Side-chain swaps in a nanobody against an archaeal DUF424 family protein

Target, a DUF424 family protein from Archaea: MQKEKFIAWLKQFSHPVGHTIAACDLPLLGRTLTLNSNGKEISVNAGFYGGKKVTKDELIFHLKRGDFLNLIGQEVVTTAEEIGAAHKESKVFLSSENDEEVPHVQVYKMKI

Starting nanobody (VHH): EVQLVESGGGLVQAGGSLRLSCVASGIDISNDILAWYRQPPGNERDWVATIVFDLTFYADSVKGRFTVSRDNAKNTLYLQMNSLEPEDTATYYCWDDVNEIWGQGTLVTVSS

Predicted structure:
């Protein structure tokens, strides 16, 4: 069974201070989630996350090269933690309407 | 519809201060990559400041004098400009990198 399926949506942005990677697990695009700590709504906005579908290897490629990472979902956050692009302590948790726990992390790499 | 509208420009003496506002309508800028640019008379648009997540970045020429901020409740981007110099004279534009939208601009004139 092949593991090179698409696992995430990914969009990249180039701007004067660097390269931003926004990625979310495939099922999450377009959903509204709630931050567990304060109830704030977080939209998994297609304009920000909904670029192209990527495999795990493609996700890793972009995670290693991005200067700023904004990641939502178990697949994308776990992948970032596995490769050392995000620290496990940095993530926060969101809830879906079905009470699913969804990790979220924002990363700024200290190369600027 | 979808637009960014800058305000707060005007004539000010050197050493003075102004606060520019950029109000978004038709889009939510809460997680966007937002920037201020300026166009001095007869010159090209120059980058001034960018906000990415909760991080702010500045061109060398304005560091320590200008502060960019975002008020998500008001859907508004701000630029606080202190210790203004005649070289800061320009039309100032806000830019949303995610939606690729410019504002119409607001003129700042700094007299000696």
């Amino acid at each position: 069974m092949q593991k090179e399926k698409f696992i995430a949506w990914l969009k990249q942005f180039s701007h004067p201070v660097g390269h931003t990677i926004a990625a979310c697990d495939l099922p999450l695009l377009g959903r509204t989630l709630t931050l567990n700590s304060n109830g704030k709504e977080i939209s998994v906005n297609a304009g920000f996350y909904g670029g192209k579908k990527v495999t795990k290897d493609e996700l890793i490629f972009h995670l290693k090269r991005g200067d700023f990472l904004n990641l939502i979902g178990q697949e994308v956050v776990t992948t970032a933690e596995e490769i050392g692009a995000a620290h496990k302590e940095s993530k926060v948790f969101l809830s879906s309407e079905n009470d699913e726990e969804v990790p979220h992390v924002q990363v700024y790499k200290m190369k600027i | 519809e979808v637009q960014l509208v800058e305000s707060g420009g005007g004539l000010v003496q050197a050493g003075g201060s102004l606060r520019l506002s950029c109000v978004a309508s038709g889009i939510d800028i809460s997680n966007d990559i937002l920037a201020w640019y300026r166009q001095p008379p007869g010159n090209e648009r120059d980058w001034v400041a960018t906000i990415v997540f909760d991080l702010t970045f500045y061109a060398d020429s304005v560091k320590g004098r200008f502060t960019v901020s975002r008020d998500n409740a008001k859907n508004t981007l701000y630029l606080q400009m202190n210790s203004l110099e005649p070289e800061d004279t320009a039309t100032y534009y806000c830019w949303d990198d995610v939606n690729e939208i410019w504002g119409q601009g607001t003129l700042v004139t700094v007299s000696s």

The site on the target is largely nonpolar. Strands supply F13, S14, H15, T20, F68, L69, Q106, V107 and Y108, a loop supplies P16 and V17, and G47 and F48 are helical. The starting binder meets it with I33 in CDR1, W47 in the framework, T50, V52, F53, L55 and F57 in CDR2, and V98 in CDR3. Numbering runs sequentially along each chain and follows no antibody scheme.

Nothing here was measured: structures and binding effects alike are computational predictions. Every swap is in the binder, and each design is built on and compared with the running best, initially the starting sequence.

1. F53->M/D97->W. The predicted effect is positive, and this design becomes the running best. In CDR2, F53 lies against the target's F68, L69, N70 and Q106; the flexible methionine keeps F68 and Q106 and trades the others for V107 and Y108. In CDR3, D97 only grazes the target's F13, S14 and H15, whereas tryptophan rests its broad ring on H15 and P16. The binder's L55 loses contact with the target's F68. Both swaps plausibly suit this nonpolar surface, but this comparison cannot divide the credit.

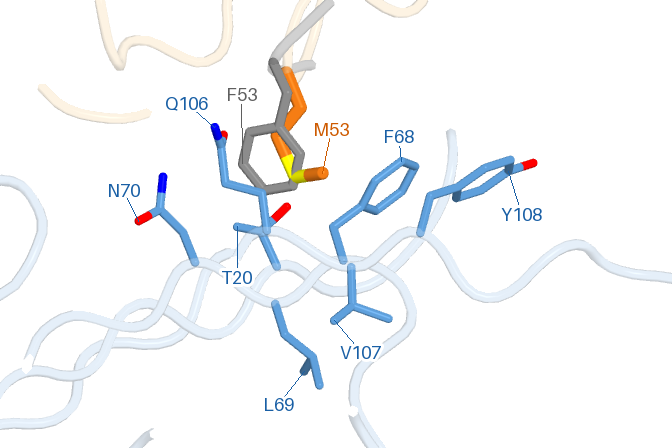
F53->M, with the old side chain in gray, the new one in orange and target residues, including F68, Q106, V107 and Y108, in blue. In every panel, a dashed line is a polar contact in that particular model; the text follows the consensus of the predictions, so the two can differ.

2. V52->I. This swap is expected to hurt and is not kept. V52 in CDR2 touches the target's F68. Isoleucine, one carbon larger, holds F68 and also reaches T20, while the binder's I33 gains the target's F48. The added contacts do not explain the loss, though the space may simply fit valine better.

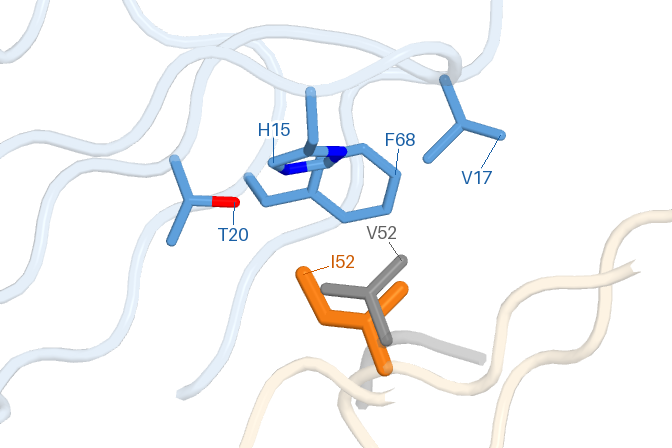
V52->I beside target H15, V17, T20 and F68.

3. M53->V/F57->L. Predicted affinity falls sharply, and the running best stands. Beforehand, M53 spans the target's F68, Q106, V107 and Y108, and F57 covers V17, F68 and Y108. The variant cannot be placed reliably, so its contacts are unknown. Shrinking both CDR2 side chains may leave too little to cover the target's aromatic rings.

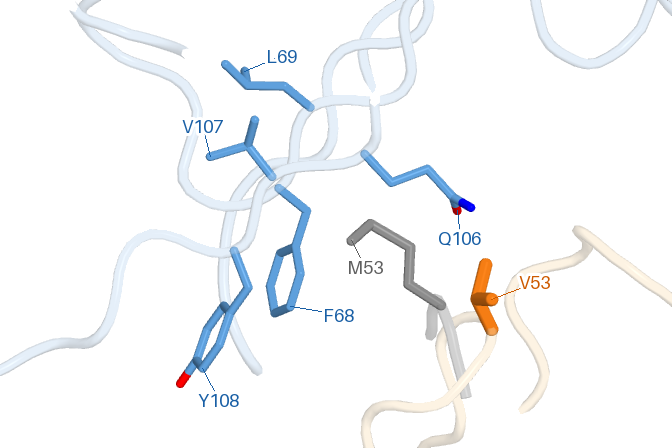
M53->V near target F68, Q106, V107 and Y108, with the variant laid onto the earlier design's pose.

4. I33->L/M53->F. The predicted effect is strongly negative, so both swaps are dropped. I33 in CDR1 touches the target's F13, H15 and T20; leucine, the same size but branched farther from the backbone, retains only F13. Phenylalanine at 53 meets the target's N70 and Q106, giving up methionine's hold on F68, V107 and Y108. The binder's T50 also slips off the target's V17. Packing thins in several places, which probably accounts for the loss.

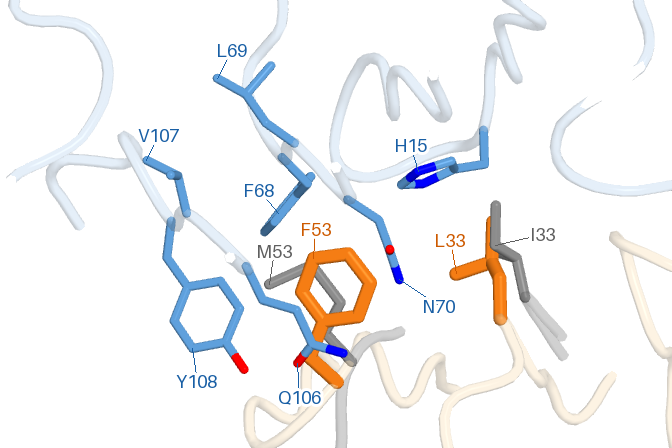
M53->F and I33->L, with target H15, F68, N70, Q106 and Y108 among the residues drawn.

5. T50->S/F57->D. This pair is expected to hurt badly and is set aside. In the running best, both CDR2 residues touch the target's V17, and F57 also meets F68 and Y108. No trustworthy arrangement emerges for the variant. Serine removes a methyl group, and aspartate puts a charge where a ring met nonpolar neighbors. Burying that charge would be costly, although the two swaps cannot be separated here.

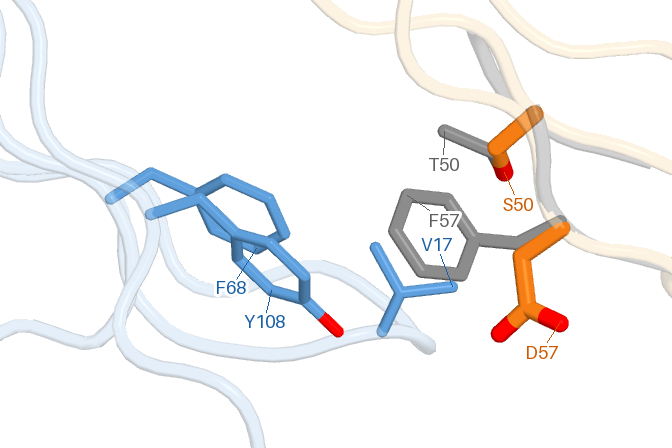
F57->D and T50->S near target V17, F68 and Y108, with the variant superposed on the earlier design's pose.

6. E100->K. Predicted affinity is essentially unchanged, and E100 stays. Neither glutamate nor lysine at this CDR3 position makes lasting contact with the target, which is probably why even a charge reversal passes unnoticed.

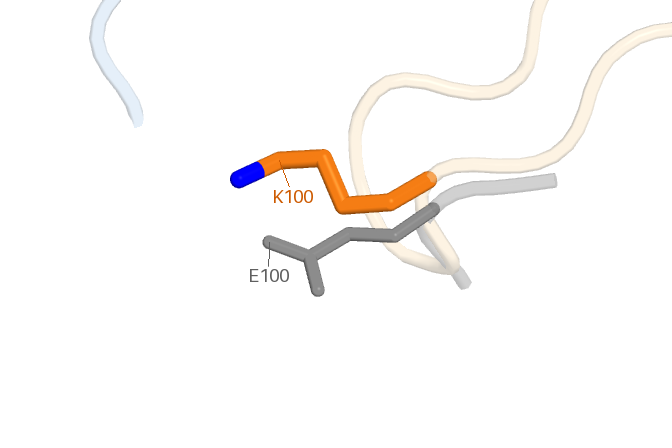
E100->K, with no target residue close enough to be drawn.

7. W97->E/V98->I. Predicted affinity falls, and neither swap is kept. Glutamate leaves tryptophan's place on the target's H15 and P16 and touches F13 instead. Isoleucine retains valine's contacts with the target's F13 and F48 and adds G47, while the binder's T50 loses the target's V17. Exchanging a ring on H15 for a carboxylate is a plausible cause, but the extra bulk at 98 may contribute.

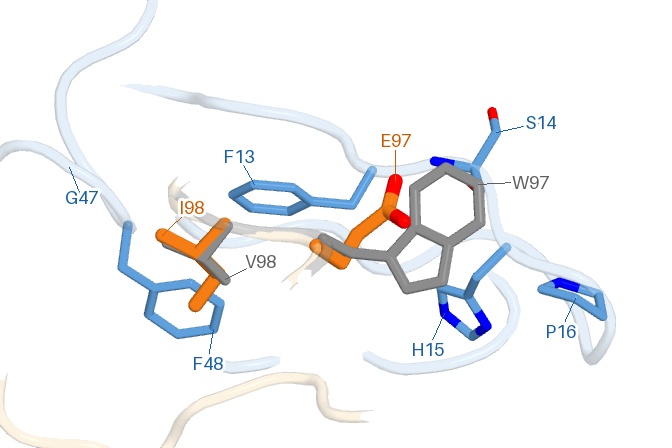
V98->I and W97->E beside target F13, H15, P16, G47 and F48.

8. W97->R/V98->Y. The predicted effect is a large loss, leaving the running best as it is. The pair disturbs both W97 on the target's H15 and P16 and V98 on its F13 and F48. How the variant would sit is too uncertain for new contacts to be read. Arginine brings a charge and tyrosine is much larger than valine, so either could be a poor fit.

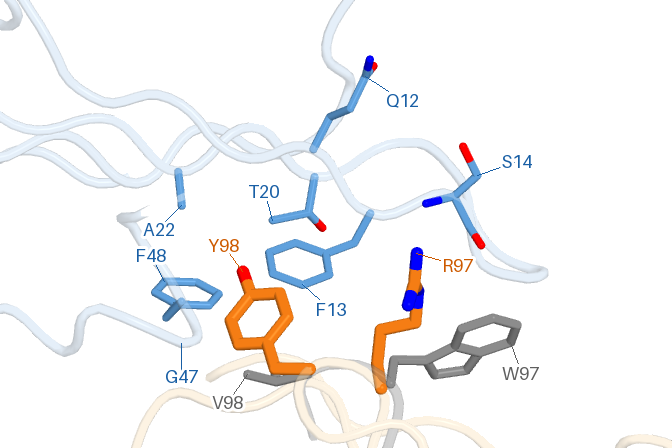
V98->Y and W97->R near target F13, S14, G47 and F48, with the variant laid onto the earlier design's pose.

9. M53->F. On its own, this reversion is expected to hurt, so methionine remains. The ring returns to the target's F68, L69, N70 and Q106 and gives up V107 and Y108. This isolates a benefit of methionine, perhaps because its unbranched chain can follow the strand toward Y108. The loss is smaller than in design 4, which suggests that I33->L does additional harm there.

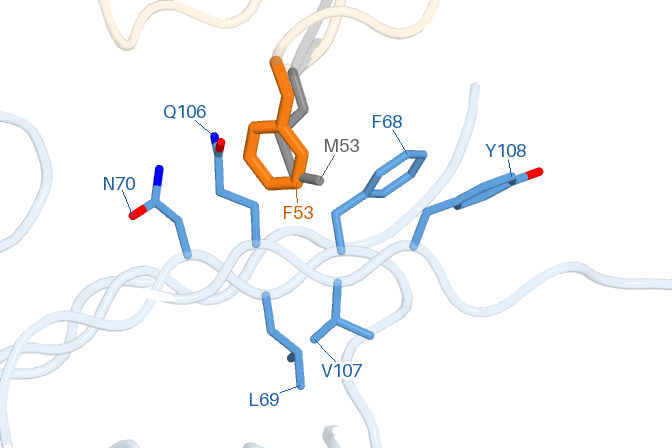
M53->F beside target F68, L69, N70, Q106, V107 and Y108.

10. W97->Y. Predicted affinity rises, giving a new running best with M53 and Y97. Tyrosine touches the target's H15 and P16 just as tryptophan does, so the contacts do not explain the gain. The smaller side chain may be easier to accommodate.

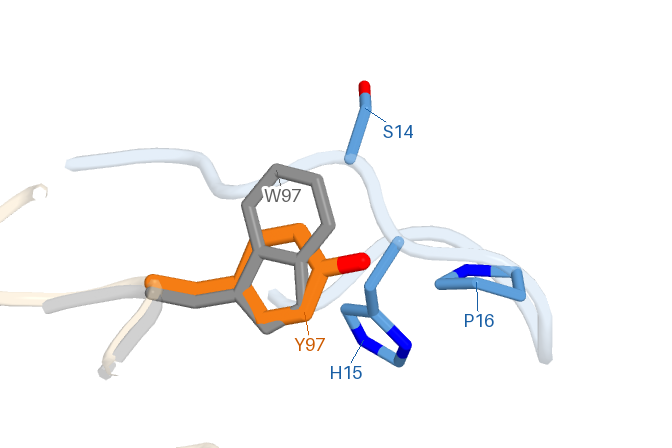
W97->Y next to target S14, H15 and P16.

11. T50->I. This swap is expected to help, and I50 joins M53 and Y97 in the running best. By now T50 only brushes the target's P16 and V17, whereas isoleucine sits firmly against H15 and V17. Elsewhere in the binder, I33 gains the target's F48 and Y97 loses its P16. Replacing a hydroxyl with an ethyl group probably fills this nonpolar space better and avoids burying a polar atom.

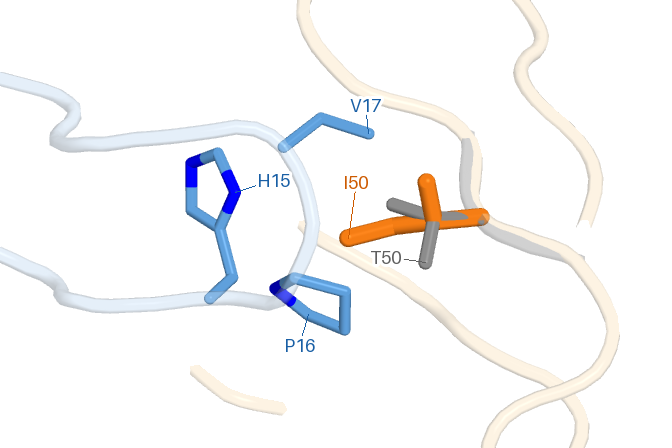
T50->I next to target H15, P16 and V17.

12. V52->S/L55->F. Predicted affinity drops steeply, and the pair is discarded. Valine rests on the target's F68, but serine makes only glancing contact with F68 and T20. Phenylalanine at 55 meets the target's Y108, as leucine does. The binder's I50 and Y97 gain the target's P16, but I50 loses H15, and M53 loses V107 and Y108. A gap at 52, crowding at 55, or both could be unsettling CDR2.

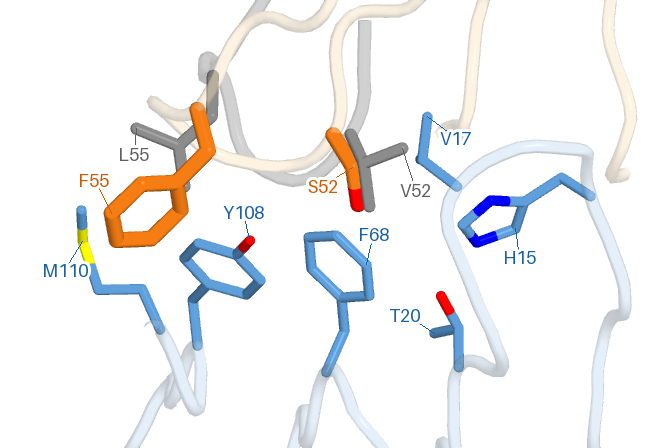
V52->S and L55->F, with target T20, F68 and Y108 among the residues drawn.

13. Y97->M. The predicted effect is about neutral, and tyrosine is retained. Y97 touches the target's H15, while methionine stretches along F13, S14 and H15. The binder's I33 loses the target's F48, possibly offsetting that wider reach. An aromatic ring is apparently not required at 97.

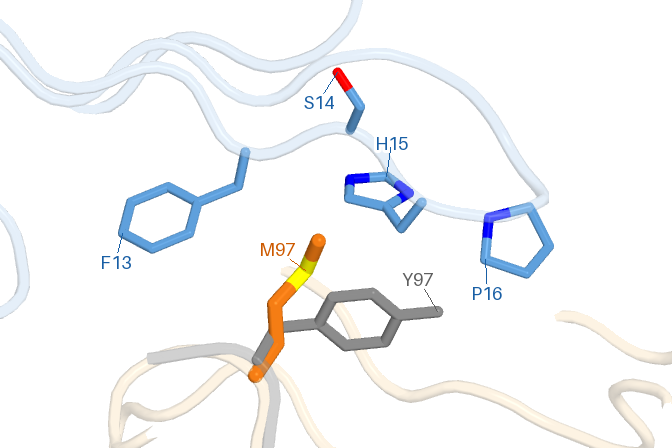
Y97->M beside target F13, S14, H15 and P16.

14. Y97->L/V98->S. Together these are expected to hurt severely, and neither is carried forward. Leucine keeps tyrosine's contact with the target's H15 and adds F13. Serine stays by the target's F48 but loses valine's contact with F13. A small polar group is probably a poor partner for these rings, though leucine may share the blame.

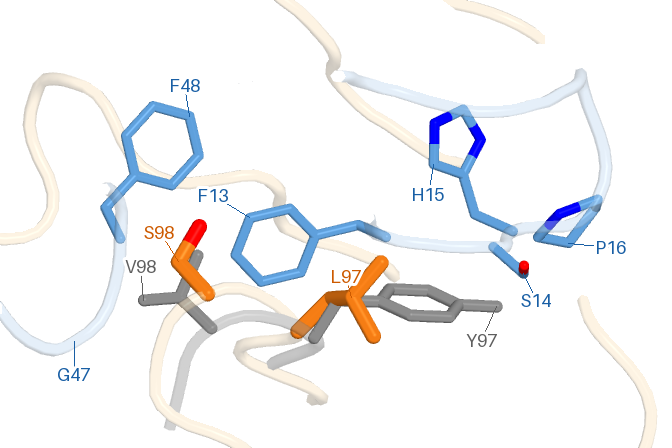
Y97->L and V98->S near target F13, H15, G47 and F48.

15. V98->N. The predicted effect is negative, so valine stays. Like serine, asparagine keeps the target's F48 and loses F13. With no accompanying swap, this supports the inference that position 98 needs a nonpolar side chain against both phenylalanines. An amide there would shed water with little in return.

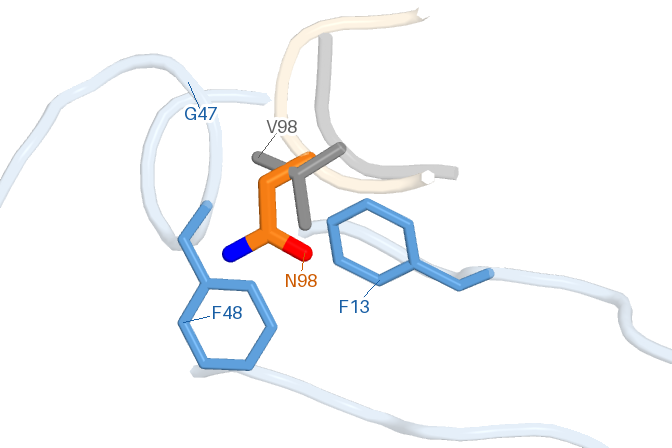
V98->N beside target F13, G47 and F48.

16. F57->L/Y97->I. Predicted affinity falls, and the running best holds. Leucine at 57 reaches only the target's V17, losing F68 and Y108, and the binder's M53 loses the target's V107. Isoleucine at 97 keeps the target's H15 and adds F13. The missing contacts point toward the ring at 57 as the cause, without isolating it.

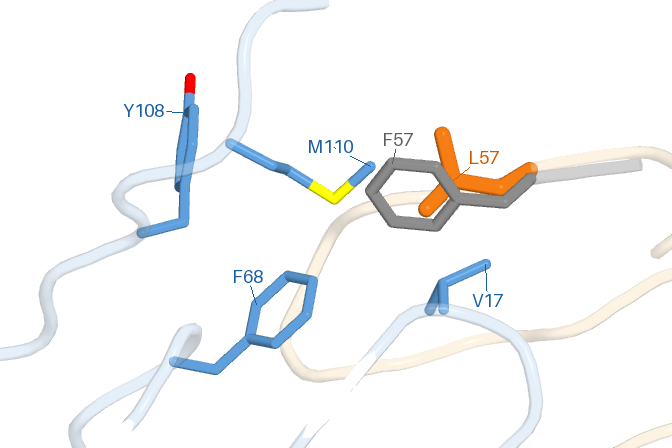
F57->L near target V17, F68, Y108 and M110.

17. I50->L. Predicted affinity holds about level, and isoleucine stays. Both isomers lie against the target's H15 and V17, so size and nonpolar character seem to matter more here than the point of branching.

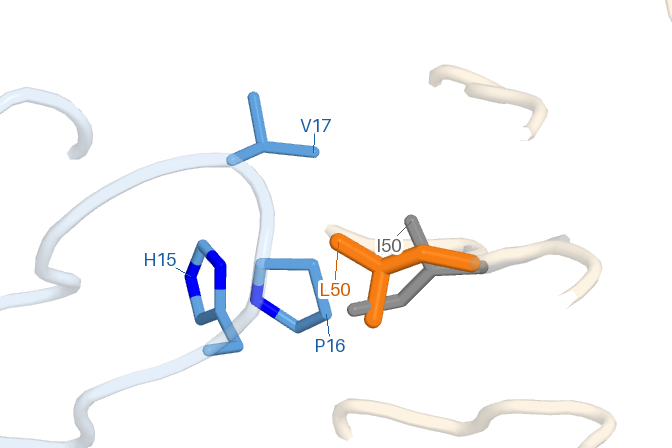
I50->L next to target H15, P16 and V17.

18. L55->V. This swap is expected to make little difference and is not adopted. The shorter side chain still reaches the target's Y108, and the binder's Y97 regains the target's P16. A modest aliphatic group appears sufficient at 55.

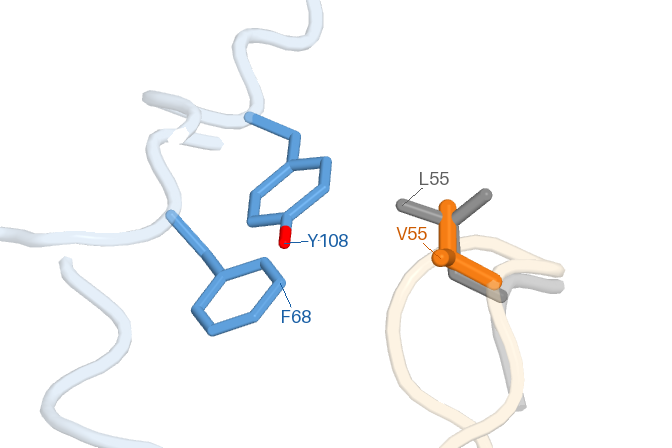
L55->V beside target F68 and Y108.

The overall best is design 11, which differs from the start by T50->I/F53->M/D97->Y. Its interface is modelled with confidence, and its predicted affinity is far above that of the starting nanobody.

Final sequence: EVQLVESGGGLVQAGGSLRLSCVASGIDISNDILAWYRQPPGNERDWVAIIVMDLTFYADSVKGRFTVSRDNAKNTLYLQMNSLEPEDTATYYCWDYVNEIWGQGTLVTVSS

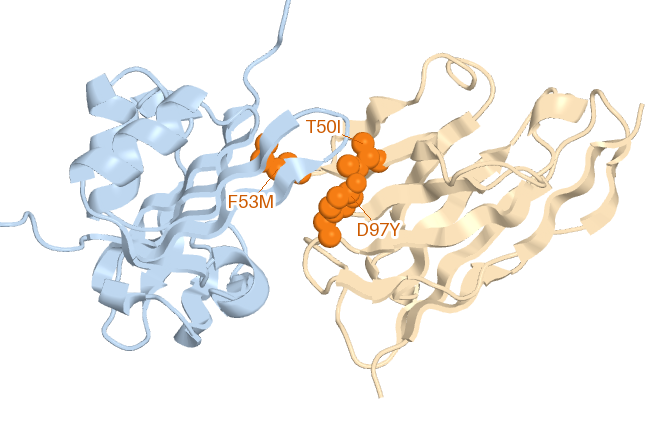
The whole final complex, with the target in pale blue, the binder in pale orange and the side chains that differ from the start as orange spheres.

For this target, the predictions favor well-fitted, largely nonpolar side chains over two neighboring patches. The first is the target's F13, H15, P16, V17, T20 and F48. Against it, the binder does best with isoleucine or leucine at 50, tyrosine or methionine at 97, and a compact nonpolar residue such as valine at 98. I33 appears preferable to leucine, and the binder's W47, never varied, covers the target's P16 and V17.

The second patch is the target's F68 and Q106 through Y108, met by CDR2. Here the predictions favor valine over isoleucine at 52, methionine over phenylalanine at 53, and leucine or valine at 55. F57 bridges the patches and is worth keeping, since every design replacing it has lower predicted affinity, although each also carries a second swap.

The main thing to avoid is a small polar or charged group in these packed positions. That evidence is direct for threonine at 50 and asparagine at 98, and rests on paired swaps at 52, 57 and 97. Extra bulk is no guarantee either: isoleucine at 52 adds contacts yet lowers predicted affinity, and tryptophan at 97 trails tyrosine. At 100, away from the interface, the predictions are indifferent between glutamate and lysine.